The starting design is a 63-residue minibinder, built from strands and helices, that sits against strands and loops of a cupin type-2 domain-containing protein from leotiomyceta. Every structure and outcome described here is computed, and none has been tested at the bench.

The target, possibly one domain of the full protein: MTHPMSGVQGLPTFTRHITTHNADGIAIFETSDPAKSTPSNSSGAGSLAAEPTWSNFPTSAFGLGYATDHMPPDFNGNGDLATFNKYQEQHPGVVIKGGSVFRAVDMAPGATSPMHRTVSIDYGVILEGEIELELDSGEKRLLKRGDMFVQRGTMHKWKNPSESQPARLVVVQLESKELEVEGKGALKEEFRF

The starting binder: MEIRKLDLEKLEKNYKESREFLKANPGKIVEAKATFKKEKNAYQVDFFDKDGNKAEEMYFPAI

Backbone model:
Amino acid sequence: MTHPMSGVQGLPTFTRHITTHNADGIAIFETSDPAKSTPSNSSGAGSLAAEPTWSNFPTSAFGLGYATDHMPPDFNGNGDLATFNKYQEQHPGVVIKGGSVFRAVDMAPGATSPMHRTVSIDYGVILEGEIELELDSGEKRLLKRGDMFVQRGTMHKWKNPSESQPARLVVVQLESKELEVEGKGALKEEFRF
Amino acid sequence: MEIRKLDLEKLEKNYKESREFLKANPGKIVEAKATFKKEKNAYQVDFFDKDGNKAEEMYFPAI
């Protein structure tokens, strides 16, 4: 079930801005205001909210920015907008096979994910607070507001080490090929606590 | 989906939600198991008492 607000307290709200084209191929903003939509101007995604929808958990939340079923995406016929609108009702998993996911992740003070691997490349930035990234080597880095991260299919755990301050990151995740490791075979999706 | 038995001591040490639950129920929980719930995009952790009854479930998002 998705929600109009992040369940993590103390972080600012934000808006999402999607661009598109009019019939003449001129760049315009996709509107989320139903009062401005008409049947002749509806793209099939005329209820796109300017704020993300959220999947809320006890100490964290996912805010959906965009999602595609294909890379490269095909903007003809606005099929990608229609697909994204469906995902707003039921959020995608971490990785869409062949596609992309753009997501905000909010973490309450003390929140900790399990250690896990996805078969993906992840591009992200810390937007608020600080978040610790631990790898299965035992190495840890405290990522601060403004820091970029690139995860190349690595087994990892996220923790908000603050006892008082929430944190937020944004990330784009794209499917990768499996990494083959001599003696182990392909590194697949996995988790541990 | 693969079900995985978890170490209660590690859960209590490393996960605030689990720690709070386990500290509120001292000696009552003997086993925890996790599985990935693809439809929820989350890891479900189930806690069991000594009689095998499920006392609690928690969800940890796949991040």
């Amino acid at each position: 079930m998705t929600h109009p607000m992040s369940g993590v307290q103390g972080l600012p709200t934000f808006t999402r801005h999607i661009t598109t084209h009019n019939a003449d191929g001129i760049a315009i903003f996709e509107t989320s205001d139903p009062a401005k939509s008409t049947p002749s101007n509806s793209s099939g995604a005329g209820s796109l909210a300017a704020e993300p929808t959220w999947s809320n958990f006890p100490t964290s939340a996912f805010g959906l920015g965009y999602a595609t079923d294909h890379m490269p995406p095909d903007f003809n016929g606005n099929g990608d907008l229609a697909t994204f609108n469906k995902y707003q009702e039921q959020h995608p998993g971490v990785v869409i096979k062949g596609g992309s996911v753009f997501r905000a992740v909010d973490m309450a003070p003390g929140a900790t994910s399990p250690m896990h691997r996805t078969v993906s490349i992840d591009y992200g930035v810390i937007l608020e607070g600080e978040i610790e990234l631990e790898l299965d080597s035992g190495e840890k880095r405290l990522l601060k507001r403004g820091d970029m991260f690139v995860q190349r299919g690595t087994m990892h755990k996220w923790k908000n080490p603050s006892e008082s301050q929430p944190a937020r990151l944004v990330v784009v995740q794209l499917e990768s090929k499996e990494l083959e490791v001599e003696g182990k075979g392909a590194l697949k999706e996995e988790f541990r606590f | 989906m693969e079900i995985r038995k978890l170490d209660l001591e590690k859960l209590e040490k490393n996960y605030k939600e689990s720690r709070e639950f386990l500290k509120a129920n001292p000696g009552k929980i003997v086993e925890a198991k996790a599985t990935f719930k693809k439809e929820k995009n989350a890891y479900q952790v189930d806690f069991f008492d000594k009689d095998g009854n499920k006392a609690e479930e928690m969800y940890f998002p796949a991040i």

Much of the binder gathers around the target's Phe191 and Phe193. The binder's Arg4 meets the first ring, its Leu6, Leu11, Tyr15, Val45 and Phe60 meet the second, and its Ala34 and Tyr43 touch both. Binder residues Asn41, Ala42, Tyr59 and Pro61 cover another patch around target Phe57 and Phe62, while the binder's terminal Ile63 hydrogen-bonds through its backbone to target His116 and His156. Each candidate is made from, and compared with, the best design so far, called the template.

What happens when Y15T, in a loop, is combined with N41L and Y43M in the third strand? The candidate comes out behind in the prediction. In the template, both tyrosines lie against target Pro114 and Phe193, and binder Asn41 hydrogen-bonds to the backbone of target Val94. The candidate cannot be placed reliably on the target. Losing two aromatic rings is a plausible cause, but the three substitutions cannot be judged separately here.

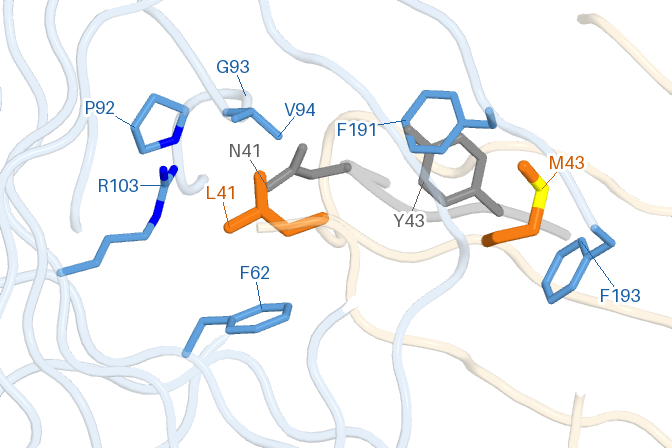
N41L and Y43M near target Phe62, Val94, Phe191 and Phe193, with old side chains gray, new ones orange and target residues blue. The close-ups each come from a single predicted structure, whose polar contacts are dashed; the text goes by what most predictions agree on, which may be fewer bonds.

How does P61D fare in the fourth strand? It is predicted to be strongly deleterious. The binder's proline rests against target Ser60 and Phe62, whereas the aspartate version has no dependable pose. A charge is probably unwelcome beside that phenyl ring, and the backbone may also miss proline's rigidity.

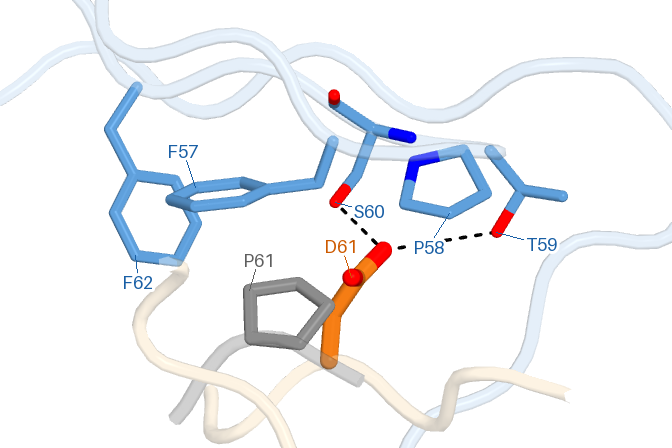
P61D with target Phe57, Ser60 and Phe62.

What does I63E do at the end of the binder's chain? This candidate underperforms by a wide margin in silico. Besides making its backbone hydrogen bonds, Ile63 nestles among target Phe62, Val105 and Trp158. With glutamate, the binding arrangement is uncertain. A carboxylate would have to shed water to enter such nonpolar surroundings, which likely accounts for the penalty.

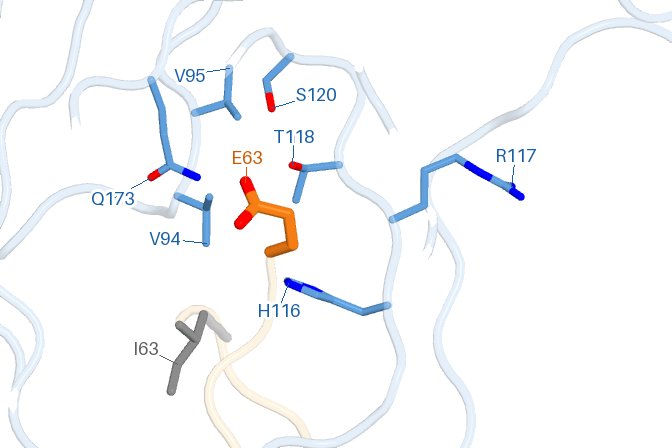
I63E, laid onto the template's pose, with target Val94, His116, Thr118 and Gln173.

And Y15L, on its own? It is expected to give a weaker binder. The loop's tyrosine spans target Thr112, Pro114 and Phe193, and with leucine no trustworthy pose emerges. Since leucine is also hydrophobic, the position seems to need something more, perhaps the reach and flat face of a ring.

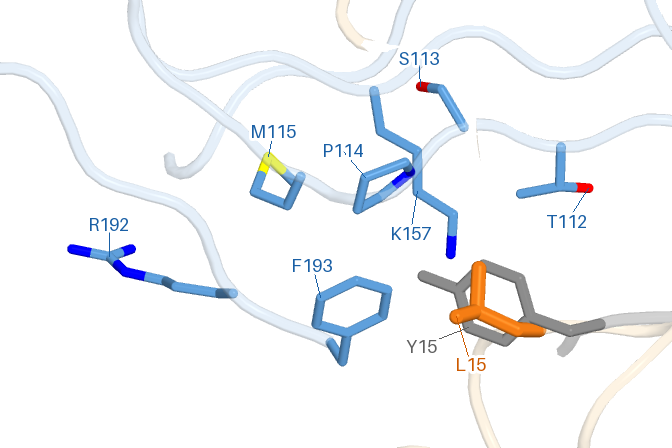
Y15L beside target Thr112, Pro114 and Phe193.

What follows from Y59M in the fourth strand? The substitution is predicted to be neutral, and the template stays. Binder Tyr59 leans on target Phe57, while methionine only grazes that residue and the neighbouring Pro58. The contact thins at no evident cost, so this aromatic pairing probably contributes little.

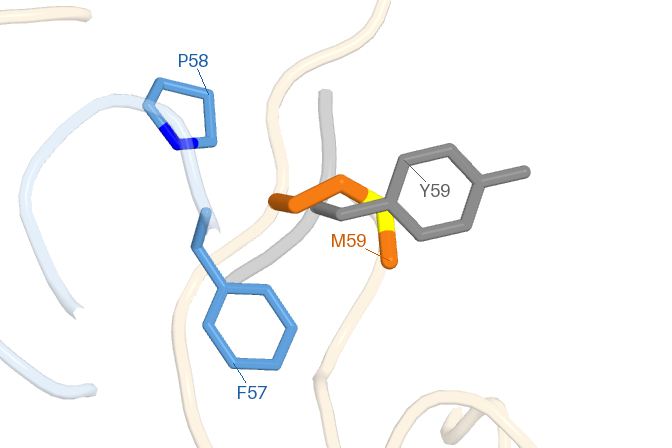
Y59M with target Phe57 and Pro58.

Does it matter if E17D shortens an acidic side chain in the second helix? The candidate comes out about level in the prediction and is not kept. The glutamate touches and hydrogen-bonds to target Thr59, whereas aspartate merely brushes target Pro58 and Thr59. That bond appears dispensable, as polar contacts often are when water can replace them.

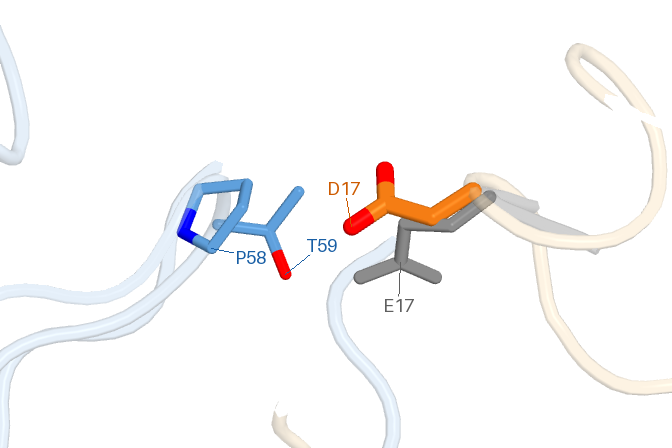
E17D with target Pro58 and Thr59.

How does the binder respond to A34Y, Y43R and Y59W, each on a different strand? It underperforms in silico. In the template, Ala34 and Tyr43 both meet target Phe191 and Phe193, and binder Tyr59 meets target Phe57. The new contacts are unknown because the pose is unreliable. Crowding at position 34 or a charge at position 43 could be responsible, though neither is isolated.

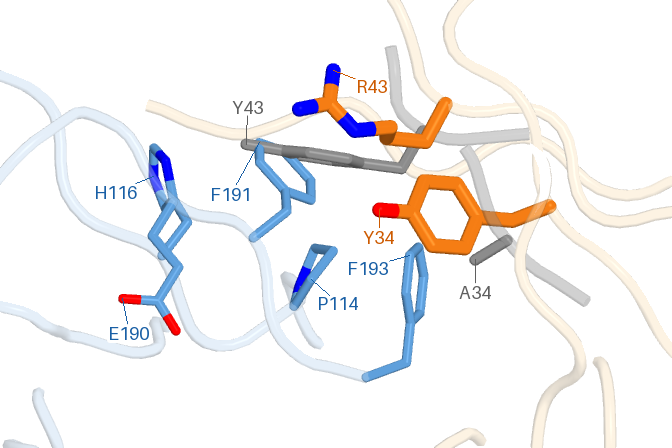
Y43R and A34Y near target Pro114, His116, Phe191 and Phe193.

What about N41A in the third strand? It comes out ahead in the prediction and becomes the template. Asparagine touches target Phe62 and Gly93 and hydrogen-bonds to the backbone of target Val94. Alanine gives up the bond but fits against all three. A methyl group may suit this largely nonpolar spot better than an amide, whose hydrogen bond might not repay the cost of leaving water.

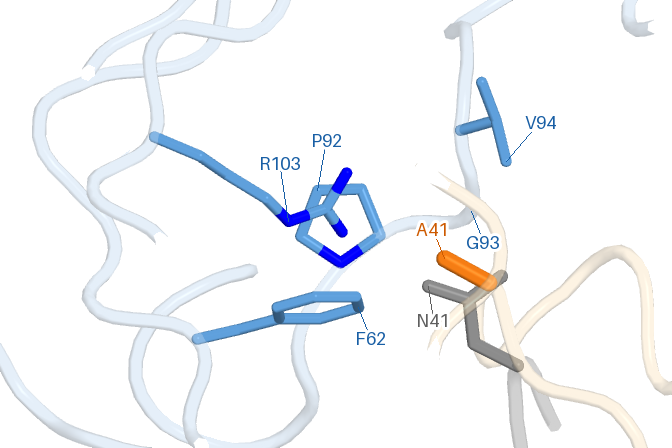
N41A among target Phe62, Gly93 and Val94.

Where do L6I, Y43F and A62V together leave the design? They put it behind in the prediction. Binder Ile6 still meets target Phe193. Binder Phe43 keeps its aromatic partners but loses target His116, while binder Val62 presses against target Pro114, His116 and Phe191, where alanine makes only glancing contacts. New hydrogen bonds form elsewhere, yet binder Arg4 and Ala34 both let go of target Phe191. That loss may outweigh the gains, but no single substitution can be blamed.

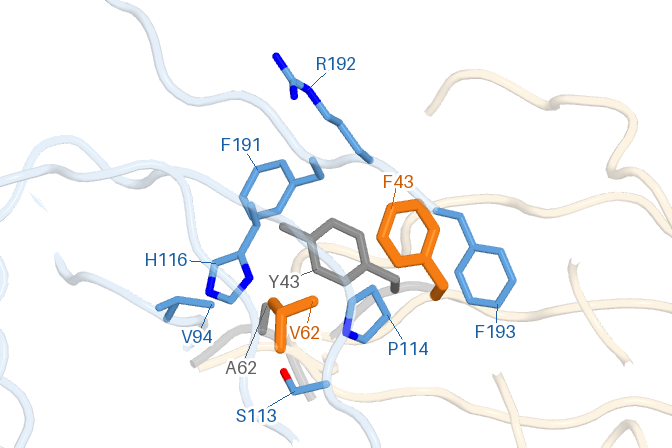
Y43F and A62V with target Pro114, His116, Phe191 and Phe193.

What is the effect of A62W alone, in the binder's terminal loop? The candidate is expected to be a much weaker binder. Alanine lies just within reach of target Phe62, Val94 and His116, and the tryptophan version finds no convincing placement. Light contact need not mean spare room: the bulky indole may dislodge the binder's neighbouring Pro61 and Ile63.

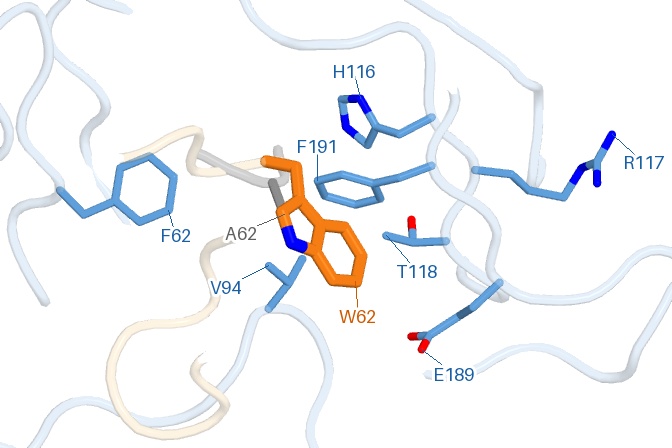
A62W near target Phe62, Val94, His116 and Phe191.

Does L11I, in the first helix, change anything? It is predicted to be neutral and is set aside. Leucine sits against target Phe193, while isoleucine, which branches closer to the backbone, scarcely reaches it. The other binder residues around that ring may make the looser fit tolerable.

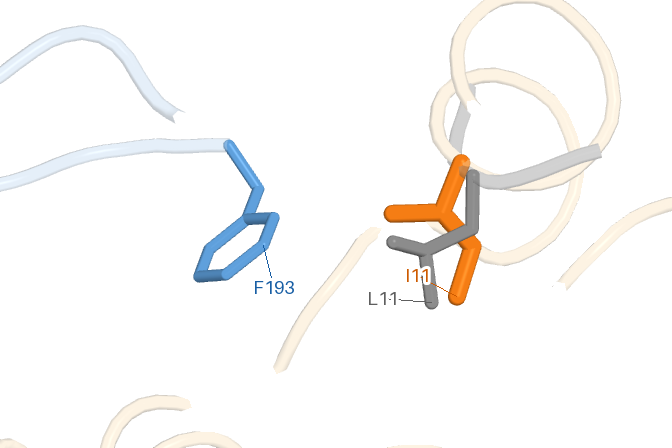
L11I with target Phe193.

How does K16F play out in the second helix? It is predicted to be deleterious. Lysine skims target Pro109 and Gly110, and phenylalanine finds no lasting partner, although binder Ile63 gains contact with target Trp158. These contacts do not readily explain the result.

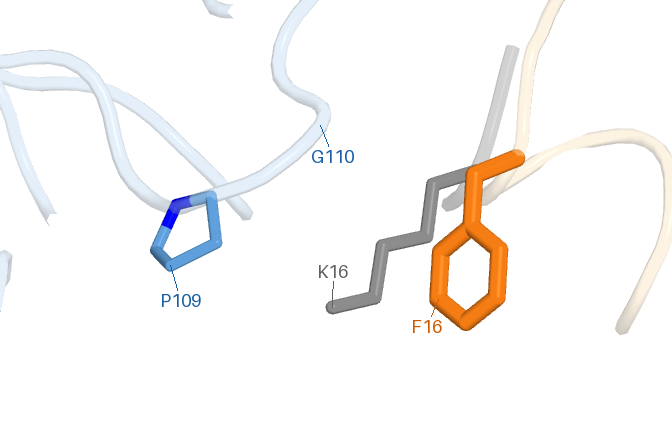
K16F with target Pro109 and Gly110.

Back in the first helix, what does L11F bring? The candidate performs on a par with the template in silico, so leucine stays. Phenylalanine meets target Phe193 as leucine does, and binder Tyr15 gains a hydrogen bond to the backbone of target Ser113. With three hydrophobic side chains faring alike, position 11 seems forgiving about shape.

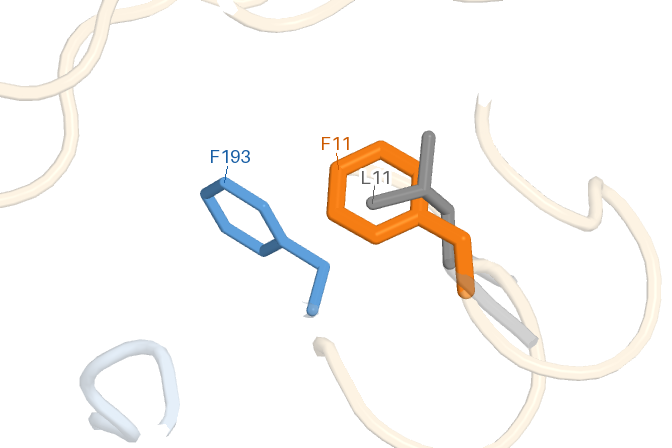
L11F with target Phe193.

What comes of exchanging one positive residue for another with R4K, in the first strand? The candidate outperforms the template in silico and replaces it. Both side chains lie along target Phe191, and both residues hydrogen-bond to its backbone. Elsewhere, binder Lys16 gains a bond to the backbone of target Pro109, binder Ile63 gains contact with target Trp158, and binder Glu17 loses its bond to target Thr59. Nothing at position 4 itself accounts for the advantage.

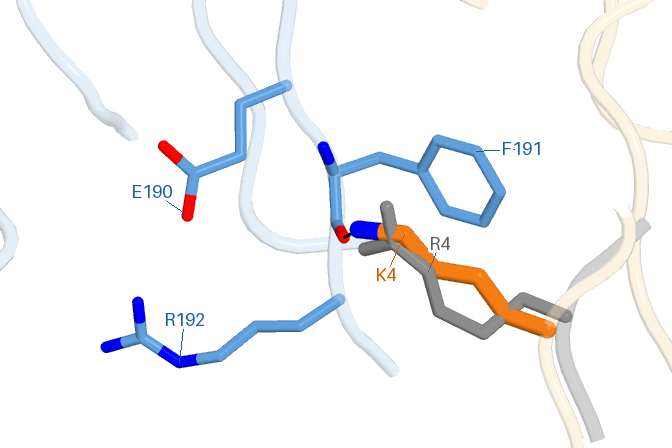
R4K beside target Glu190, Phe191 and Arg192.

How do F36H in the second strand, E39K in the following loop and A42V in the third strand work together? The result is expected to be a stronger binder, and all three are carried forward. Binder position 36 trades target Phe191 for Glu189, and position 39 remains at the fringe of target His91, Pro92 and Gly93. Valine at 42 keeps alanine's contact with target Phe57 and also reaches Phe62.

Meanwhile, target His116 loses its hydrogen bond to binder Tyr43 and gains one to the backbone of binder Ala62. Fuller nonpolar packing by valine and a polar partner for the target's glutamate are both reasonable explanations, but their shares cannot be separated.

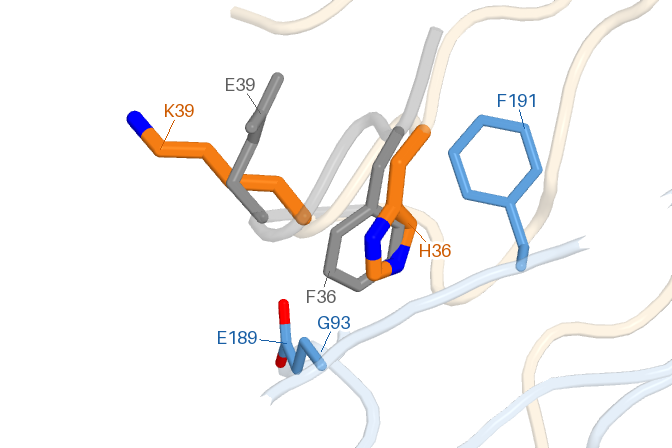
F36H and E39K with target Gly93, Glu189 and Phe191.

What happens when A34F puts a ring on the second strand? The candidate comes out far behind in the prediction. Phenylalanine touches target Phe191 and Phe193, just as alanine does, but binder Lys4 loses its backbone partner at Phe191 and binder Leu11 parts from Phe193. The added bulk probably pushes the target's rings out of place, a reading consistent with the earlier candidate containing A34Y.

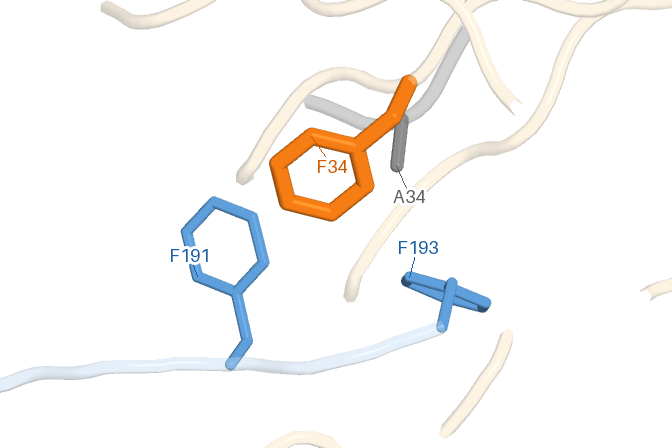
A34F with target Phe191 and Phe193.

What if K4R restores the original arginine? The reversal is predicted to be neutral, and lysine remains. Either residue lies against target Phe191 and bonds to its backbone. Lysine's earlier advantage therefore may depend on the surrounding sequence, and is a poor basis for a general rule.

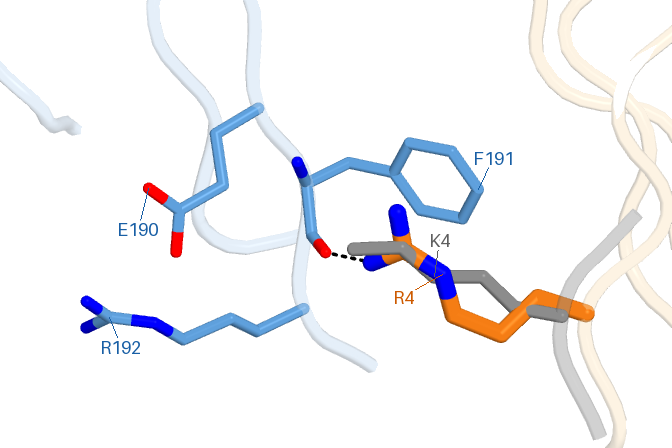
K4R beside target Glu190, Phe191 and Arg192.

How does a candidate with K4I, Y15F and A62H compare? It underperforms heavily in silico. Isoleucine still touches target Phe191 but loses the hydrogen bond, and phenylalanine keeps all the tyrosine's partners. Histidine lies against target Val94, His116 and Thr118 without alanine's backbone bond to His116, and binder Ile63 loses target Arg103. The missing bonds and the bulk at position 62 are likely contributors, though the substitutions are not tested apart.

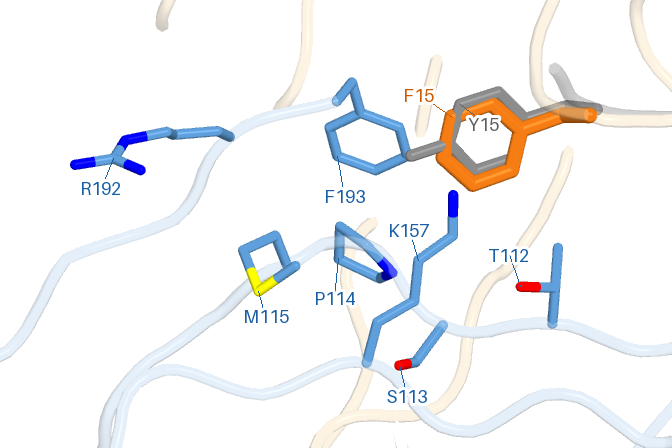
Y15F with target Thr112, Pro114, Lys157 and Phe193.

The best design overall carries R4K, F36H, E39K, N41A and A42V. It comes out far ahead of the start in the prediction, with a confidently modelled interface that includes a salt bridge from binder Lys38 to target Glu189.

Its sequence: MEIKKLDLEKLEKNYKESREFLKANPGKIVEAKATHKKKKAVYQVDFFDKDGNKAEEMYFPAI

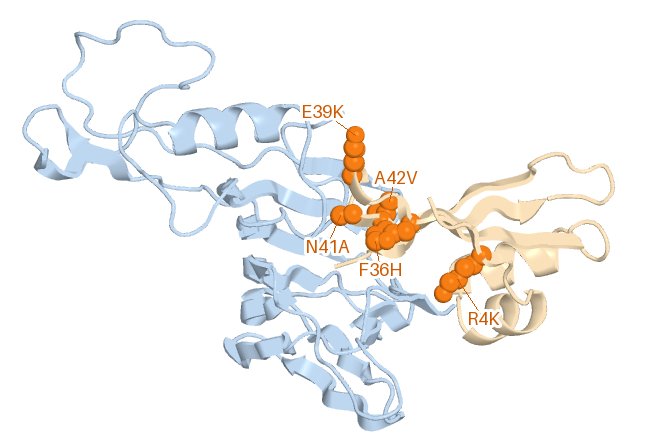
The whole final complex, with the target pale blue, the binder pale orange and side chains that differ from the start as orange spheres.

What, then, does this target want from a binder? The predictions favor a nonpolar cradle for its Phe191 and Phe193, with a ring at binder position 15, a small alanine at 34, and lysine or arginine at 4 to reach the target's backbone. Binder Tyr43 looks worth keeping, although it is only ever replaced alongside other substitutions. Around target Phe57 and Phe62, they favor compact nonpolar binder residues: alanine at 41, proline at 61 and isoleucine at 63, with valine at 42 supported only in company with His36 and Lys39. Alanine is preferred at 62, where the binder's backbone bonds to target His116.

Binder positions 11, 17 and 59 tolerate the single substitutions tried. What the predictions argue against is negative charge at 61 or 63, bulky rings at 34 or 62, and phenylalanine in place of Lys16.